A tryptophan on a helix, with lysines and a glutamine as its neighbors, marks the site on nucleoside 2-deoxyribosyltransferase where this nanobody is modelled. All structures and binding outcomes described here are computed predictions, and none comes from an experiment.

Target sequence: MHRLKGLRCYLAGPIDHADDDGVGWRKKAGLWLKQKGVHVMDPCDKPTSNSTYKEIGEEKIRMMDLKDNGEWDELTRYMKEIVHVDLRMLDRSDFVIVYIDMEAKPFGTIWELQTALHQKKPVMVVVEGGKSKVSNWLFGVMNHNWIFGNFPDMYRYLNGIHHSTNEADLTRWVFFDDEEE

Starting nanobody: EVQLVESGGGVVQPGRSLRLSCAASGFSISLTTMHWVRQAPGKGLEWIGYIELMGFTEYNPSLKSLVTISRDDSTNTLYLQMNSLRAEDTAIYYCAKSDRLIDEEDILNGDTYWGKGTLVTVSS

The two are predicted to dock like this:
């Protein structure tokens, strides 16, 4: 049974540095998902042929410079393009992996999480430092069984979904049957 | 250059255990799915199981109680532990690498890289 094969997965999470936390977990998740036949939609490595590519490290520095110089119109123009592209990718996904580091003040990530919850998609949330570190609010808006204290537990869940080897609640999964389209 | 070299085969008595090794070079086994496959004399290929990059394993149901796949990332070596060996376990054992999801149906895919194999003979 290969339930995840052919699905699209969006990766939401911190992007602090080009070579740091966001790239490390995203590369690992991307490799694992691709080997399960999943199409990975990573806003840090856009899968479309559109070359609106911007280097993450240089883009971050550029935006900090814009803020420091009070160039709000230019910052707005950059962020509208980025947000539009990223939310489009999220919209096209079948499920979402969200990595939350609450100390990183993850406003964009929380926005994407809420968007996915409203779209009724499967959402896996991995919380840096353990499940208890996430805001209490999240427990009121989603099933706590989809909140994980570490990546290994999240991968174990997805592996069980993929092979039909766990007793997981499938209420948000698009029943793996195309007849309801 | 991708290379897979199996070792640890030989003649072993029924009921004994044997551990096969697969030394990999040219890539990291910790970032790919690695398989064990065997071929008994005069028979087709039989998939044994795999270990994927997060360490999850899947096994052929008929062999699940008899085999364990593991790896040592520091030596880039894949292992197959076989227990309670029987005469029917006599085969050439291969390790294999693929960038795709591999199960029994995908084993004949042209993207699979195979080692040369190691012969295990179970004989009293």
């Amino acid at each position: 049974m290969h339930r995840l094969k052919g699905l699209r997965c969006y990766l939401a999470g911190p992007i602090d540095h080009a070579d740091d936390d966001g790239v490390g977990w995203r590369k690992k998740a991307g490799l694992w998902l691709k080997q399960k036949g999943v199409h990975v939609m990573d806003p840090c490595d856009k899968p479309t042929s559109n070359s609106t590519y911007k280097e993450i490290g240089e883009e971050k520095i550029r935006m900090m410079d814009l803020k420091d110089n009070g160039e709000w119109d230019e910052l707005t123009r950059y962020m509208k393009e980025i947000v539009h592209v990223d939310l489009r990718m999220l919209d096209r996904s079948d499920f979402v992996i969200v990595y939350i580091d609450m100390e990183a003040k993850p406003f964009g990530t929380i926005w994407e999480l809420q968007t996915a919850l409203h779209q009724k998609k499967p959402v896996m949330v991995v919380v840096e430092g353990g499940k208890s570190k996430v805001s209490n609010w999240l427990f009121g808006v989603m099933n706590h069984n989809w909140i994980f204290g570490n990546f290994p537990d999240m991968y174990r869940y997805l592996n069980g979904i993929h092979h039909s080897t766990n007793e997981a609640d499938l209420t948000r999964w698009v029943f793996f049957d195309d007849e309801e389209e | 250059e991708v290379q897979l070299v199996e070792s640890g085969g030989g003649v072993v008595q029924p009921g004994r255990s044997l551990r096969l090794s697969c030394a990999a070079s040219g890539f990291s086994i910790s970032l790919t799915t690695m398989h064990w496959v065997r071929q008994a004399p005069g028979k087709g290929l039989e998939w044994i199981g795999y270990i994927e990059l997060m360490g999850f394993t899947e096994y052929n149901p008929s062999l699940k109680s008899l085999v364990t796949i593991s790896r040592d990332d520091s030596t880039n070596t894949l292992y197959l532990q076989m227990n309670s060996l029987r005469a029917e376990d006599t085969a050439i054992y291969y390790c294999a690498k693929s960038d795709r999801l591999i199960d029994e149906e995908d084993i004949l895919n042209g993207d699979t890289y195979w080692g040369k194999g190691t012969l295990v003979t179970v004989s009293s």

Residues are numbered sequentially along each chain, without an antibody numbering scheme. Most starting contacts come from the binder's CDR2 loop. Its Glu52 forms a hydrogen bond to target Trp32 and a salt bridge to target Lys36, while its Leu53, Met54 and Phe56 lie against the target's helices. Each mutant is built on, and compared with, the best design so far, called the template.

The first mutant, M54F with D103S, ranks far worse than the starting template. Binder Met54 rests against target Lys28, Trp32 and Tyr155, and Asp103 in CDR3 hydrogen-bonds to target His2. The mutant has no reliable modelled placement. A rigid ring may fit poorly where flexible methionine lies, or serine may fall short of the histidine.

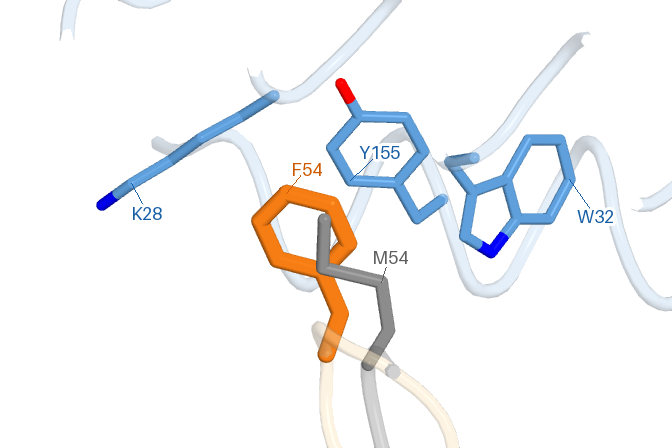
M54F is shown with the old side chain in gray, the new one in orange, and target Lys28, Trp32 and Tyr155 in blue. Dashes in these pictures mark polar contacts in a single prediction; the text counts only contacts that most of the models share.

Combining L53A with E58T is computed to be strongly unfavorable. In the template, Leu53 covers target Leu31 and Trp32, and Glu58 leans on target His163. Both substitutions shorten a contacting side chain, but with no trustworthy complex to inspect, neither can be singled out.

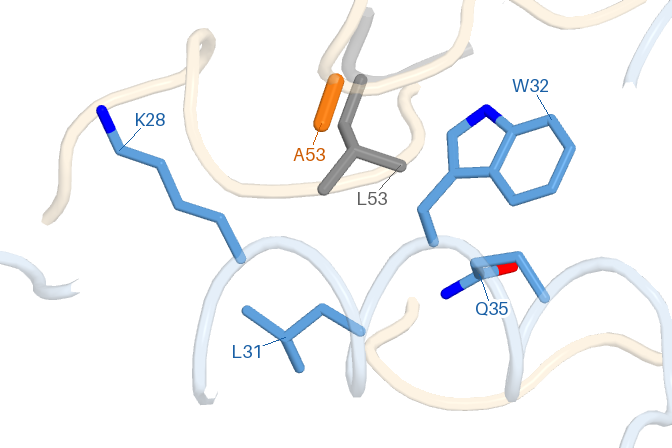
L53A appears beside target Lys28, Leu31, Trp32 and Gln35.

With Y50H and E52I, the nanobody ranks much worse. Binder Tyr50 originally hydrogen-bonds to target His163, and histidine has less reach. Isoleucine can reproduce neither the hydrogen bond from Glu52 to target Trp32 nor its salt bridge to target Lys36. Losing these polar links may be why the mutant's position becomes uncertain.

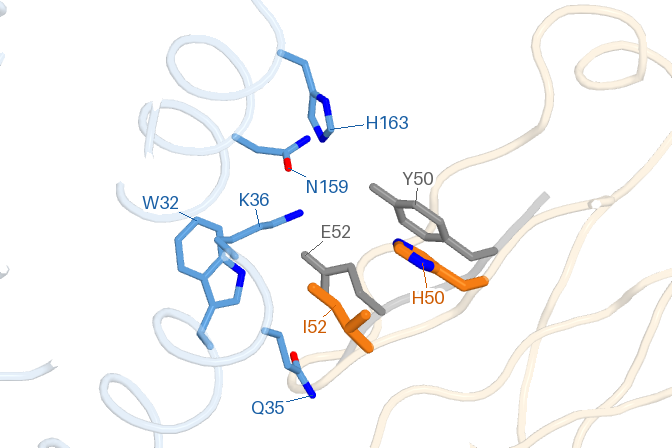
E52I and Y50H are drawn with target Trp32, Lys36 and His163.

The pair T32S and L108E ranks about level with the template, which is kept. Binder residue 32, in CDR1, only grazes target Gln35 as either threonine or serine. Residue 108, in CDR3, has no lasting contact before or after, which probably explains why even a new charge is tolerated there.

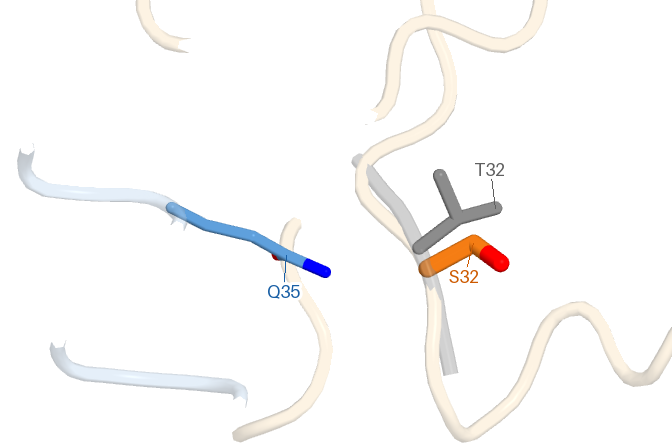
T32S is shown near target Gln35.

A mutant carrying L53S and M54I is computed to be highly unfavorable. The original CDR2 side chains both touch target Trp32, and the mutant cannot be placed with confidence. Serine removes nonpolar surface, while isoleucine puts a branch near the backbone in place of methionine's long chain. This pairing cannot separate the two effects.

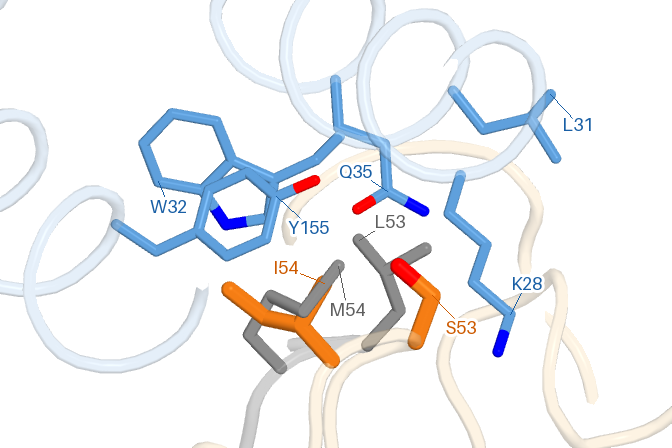
M54I and L53S appear with target Lys28, Leu31, Trp32 and Tyr155.

L31Q together with F56T ranks far worse. The binder's Leu31 merely brushes the target's Leu31 and Gln35, whereas its Phe56 lies across target Tyr155, Arg156 and Asn159. Threonine offers much less surface than a phenyl ring, making F56T the likelier cause, although no dependable complex confirms it.

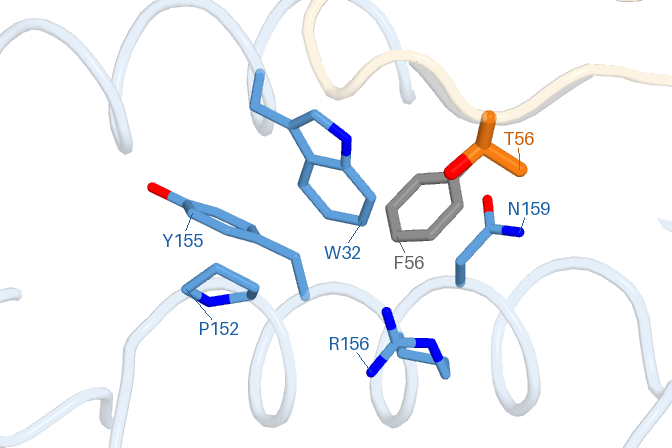
F56T, with the mutant laid onto the template's pose, is shown near target Tyr155, Arg156 and Asn159.

Introducing E52A and L101D is computed to be very unfavorable. Alanine removes the carboxylate that engages target Trp32 and Lys36, while aspartate replaces a CDR3 leucine that only skims target Gln35. The resulting pose is uncertain. Loss of the CDR2 acid is a plausible cause, though the new aspartate may contribute.

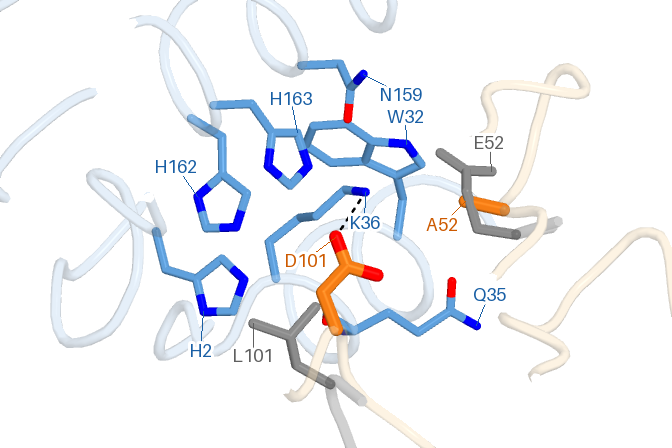
L101D and E52A are drawn among target His2, Trp32, Gln35 and Lys36.

The T32N and Y50P mutant ranks much worse. Binder Thr32 has only a glancing contact with target Gln35, but Tyr50 supplies the hydrogen bond to target His163. Proline removes that hydroxyl and a backbone amide hydrogen, so it may also distort the strand leading into CDR2. No clear binding arrangement emerges.

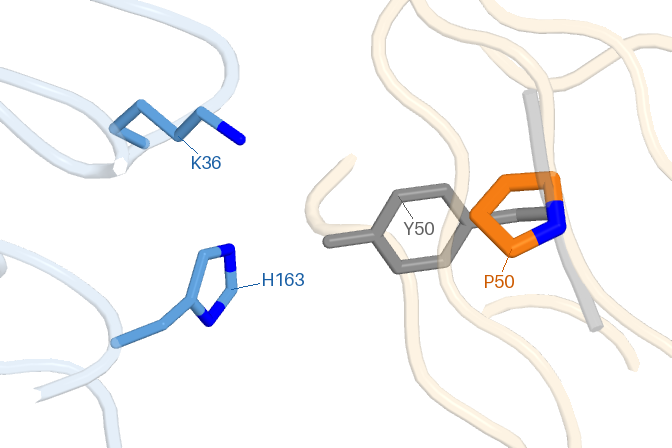
Y50P appears with target Lys36 and His163.

Pairing L53T with F56M is computed to be strongly unfavorable. Threonine shrinks the binder side chain facing target Leu31 and Trp32, and methionine replaces the ring against target Tyr155, Arg156 and Asn159. Altering both patches may unsettle CDR2, but the mutant's placement is too doubtful to show how.

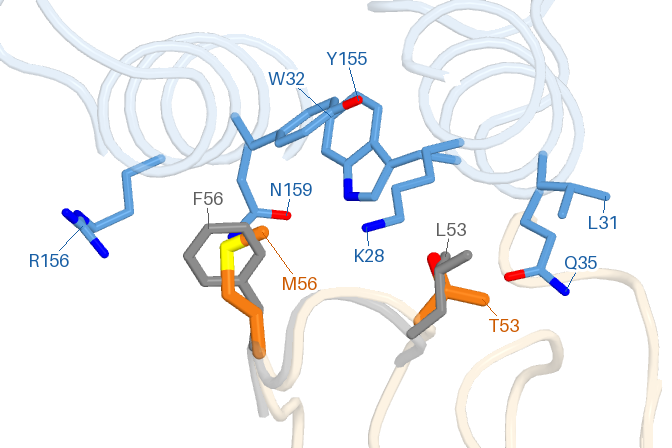
F56M and L53T are shown with target Leu31, Trp32, Tyr155 and Arg156.

L31T with Y50H ranks worse. Binder Thr31 keeps the faint contact that leucine has with target Leu31 and Gln35. Binder His50, however, loses the hydrogen bond to target His163 and finds no steady partner, and the salt bridge from Glu52 to target Lys36 also disappears. These polar losses probably account for the decline.

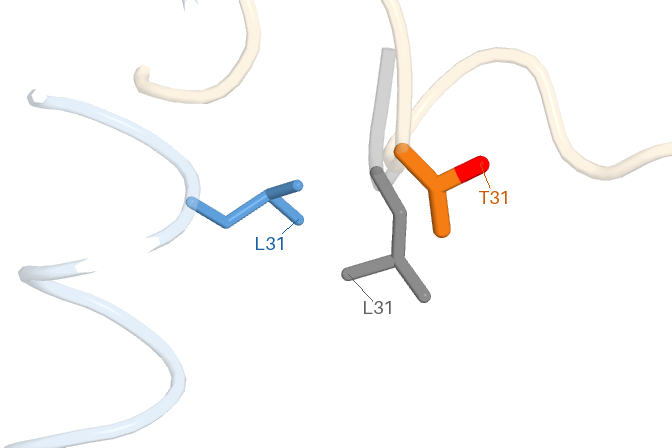
The binder's L31T is drawn beside the target's Leu31.

When L53P accompanies R100S, the design ranks far worse. Arg100 in CDR3 has no stable target contact in this template, while binder Leu53 sits against target Leu31 and Trp32. Proline restricts the backbone and could reshape CDR2, an inference that the unreliable pose leaves untested.

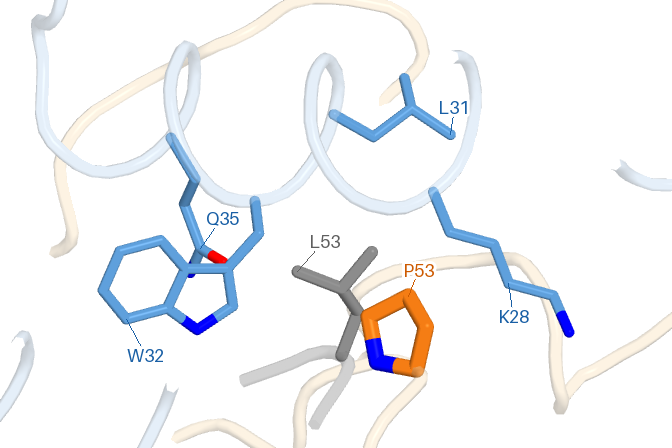
L53P is shown alongside target Lys28, Leu31, Trp32 and Gln35.

The combination of T33V and L101E is computed to be strongly favorable. In CDR1, Val33 trades threonine's hydrogen bond to target Gln35 for packing against the same residue. In CDR3, where leucine scarcely reaches Gln35, Glu101 forms a salt bridge to target Lys36 and hydrogen bonds to target His2 and His162. It also lies against His2 and Lys36, and its backbone hydrogen-bonds to that of Gln35.

A carboxylate on a long side chain suits this cluster of lysine and histidines, which offers positive charge and hydrogen-bond donors. The contacts suggest that Glu101 contributes much of the gain, but neither substitution is tested alone. Both are carried into the new template.

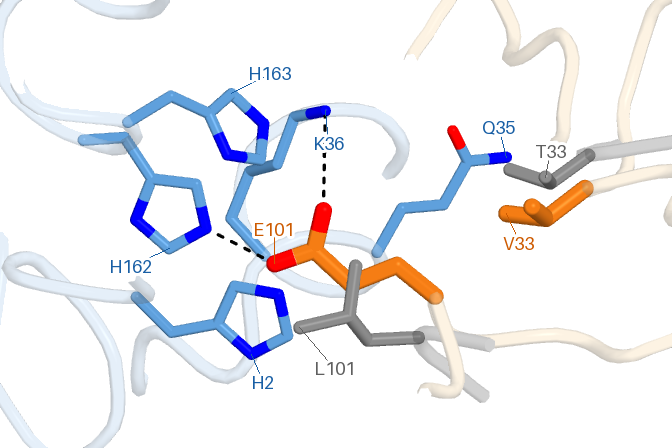
L101E and T33V appear with target His2, Gln35, Lys36 and His162.

On this template, F56M with E58D ranks worse. Binder Met56 keeps phenylalanine's partners and adds target Trp32, Asp58 adds a hydrogen bond to its contact with target His163, and Leu53 gains packing against target Gln35. The contacts do not explain the decline, though a flat ring may fit position 56 better than a flexible chain.

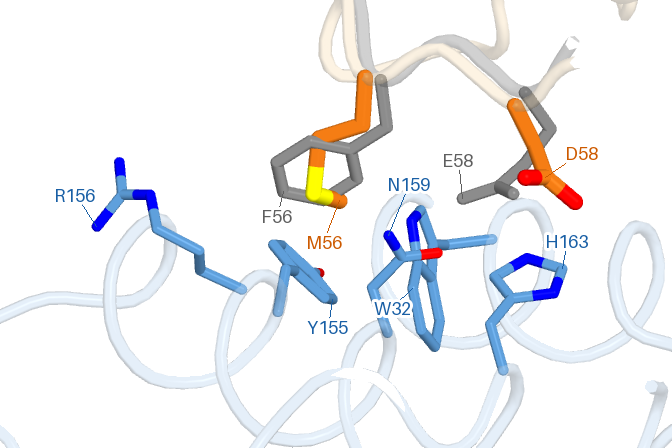
F56M and E58D are drawn with target Trp32, Tyr155, Arg156, Asn159 and His163.

E52S plus R100S is computed to be highly unfavorable. Binder Arg100 now lies near target Lys5, so removing its like charge might be expected to help. Serine at binder position 52, however, cannot form the salt bridge to target Lys36. The mutant has no convincing placement, as with the earlier mutants lacking this acid.

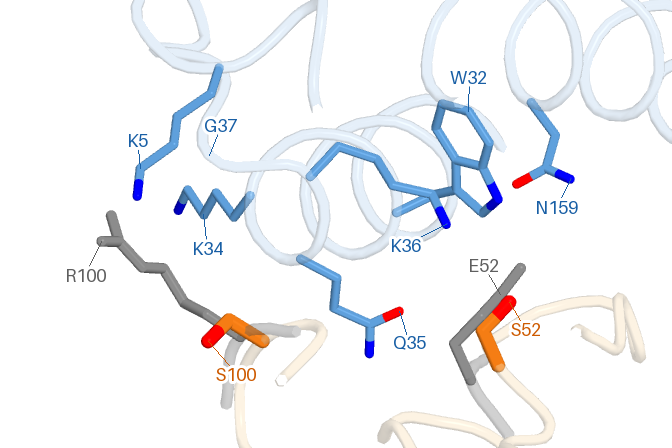
E52S and R100S are shown with target Lys5, Trp32 and Lys36.

Making T32S and R100F leaves the ranking essentially unchanged, and the template stays. Binder Ser32, like threonine, hardly meets target Gln35. Phe100 removes the positive charge near target Lys5 and settles against target Lys34, but binder Glu101 loses its hydrogen bond to target His2. The gains and the loss may cancel.

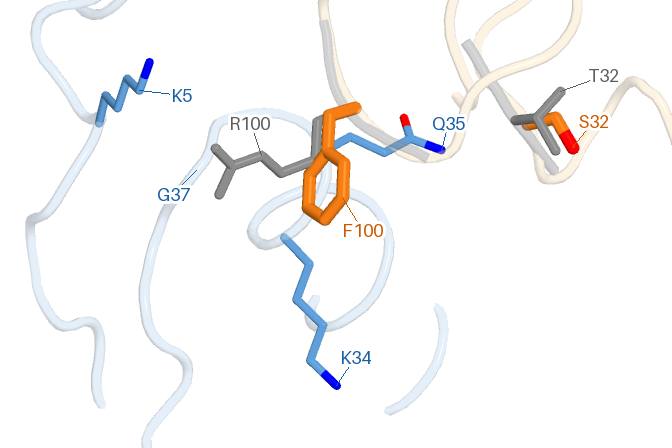
R100F and T32S appear near target Lys5, Lys34 and Gln35.

The mutant with E52M and L53N ranks worse. Binder Met52 lies along target Trp32, Gln35 and Lys36 without glutamate's polar bonds. Asn53 retains target Leu31 and the backbone hydrogen bond to Gln35 seen in this template, but loses Lys28 and Trp32. New links from binder Tyr50, Arg100 and Asp103 to target Lys36, Gln35 and Lys5, respectively, apparently fail to compensate.

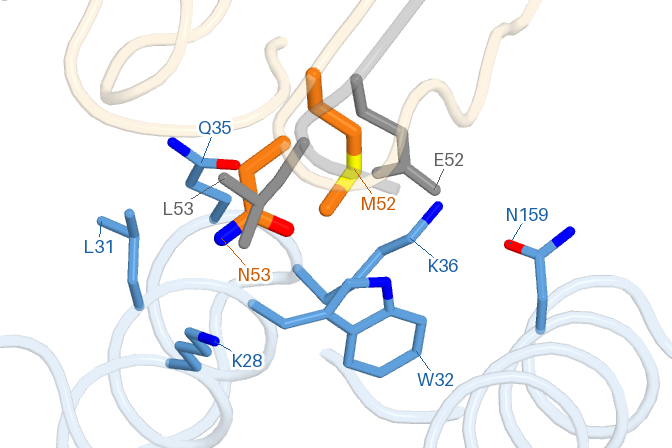
L53N and E52M are drawn with target Leu31, Trp32, Gln35 and Lys36.

L53D combined with D99I is computed to be very unfavorable. Binder residue 99 remains marginal to target Lys34 and Gln35. Asp53 abandons leucine's contacts and bonds to target Trp32 and Lys36, the partners of binder Glu52, whose hydrogen bond moves from Trp32 to target Asn159. Binder Tyr50 now meets target His2, Phe56 leaves target Tyr155, and binder Leu31 loses a backbone hydrogen bond to target Gln35. Adjacent acids may be competing for one site and shifting the interface.

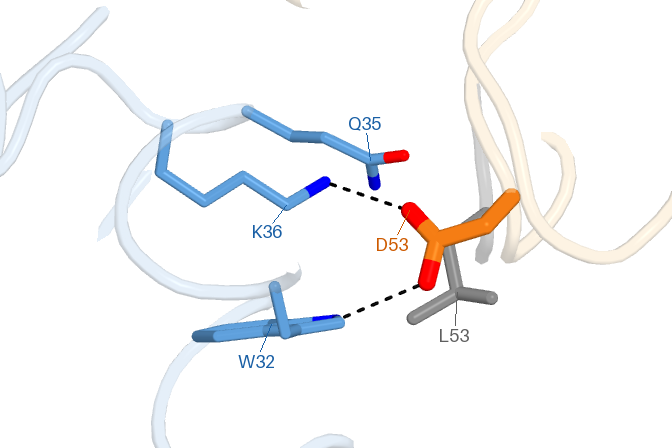
L53D, with the template laid onto the mutant's pose, is shown beside target Trp32, Gln35 and Lys36.

With E52D and L53S, the nanobody ranks better. Binder Asp52 preserves the hydrogen bond to target Trp32 and the salt bridge to Lys36 on a shorter side chain. Ser53 gives up leucine's packing but keeps the backbone hydrogen bond to target Gln35 and adds a side-chain bond to it. Binder Tyr50 and Glu58 gain hydrogen bonds to target Lys36 and His2, respectively, while binder Leu31 loses its backbone bond to Gln35.

The smaller residues may let CDR2 settle into a better polar fit, and both are kept. Serine's acceptance here casts suspicion on M54I in the earlier L53S mutant, although the templates differ.

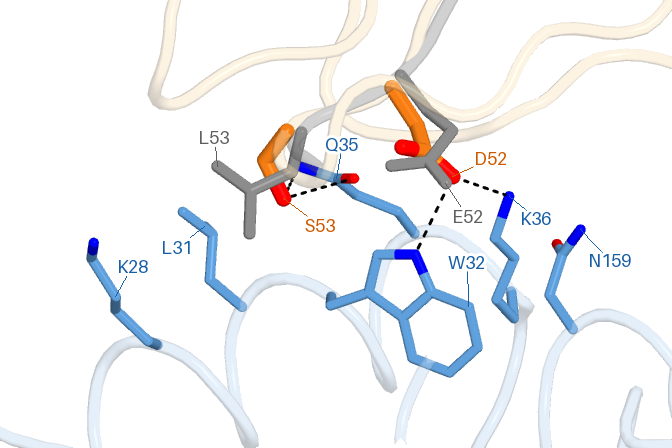
L53S and E52D appear with target Leu31, Trp32, Gln35 and Lys36.

The best design overall carries T33V, E52D, L53S and L101E. It ranks far better than the starting nanobody, and its interface is predicted with confidence.

Final nanobody: EVQLVESGGGVVQPGRSLRLSCAASGFSISLTVMHWVRQAPGKGLEWIGYIDSMGFTEYNPSLKSLVTISRDDSTNTLYLQMNSLRAEDTAIYYCAKSDREIDEEDILNGDTYWGKGTLVTVSS

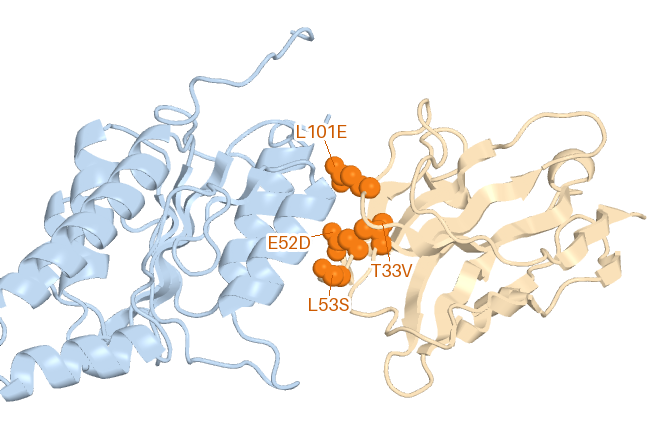
The whole final complex shows the target in pale blue and the binder in pale orange, with side chains that differ from the start as orange spheres.

The predictions favor a binder that surrounds target Lys36 with acids from two loops: aspartate or glutamate at position 52, also bonding to target Trp32, and glutamate at 101, also reaching target His162. Binder Tyr50 adds a hydrogen bond to the same lysine. Against target Gln35, they favor valine at 33 and, alongside Asp52, serine at 53. Binder Met54 and Phe56 supply flexible and aromatic packing over target Trp32 and Tyr155, while positions 32, 100 and 108 appear to allow some variation.

The computed rankings argue against an uncharged residue at 52, a second acid beside it at 53, proline at 50 or 53, and replacement of Tyr50, Met54 or Phe56. Because every substitution is made with a partner, this advice is firmest where different pairs agree, as they do on keeping a carboxylate at binder position 52.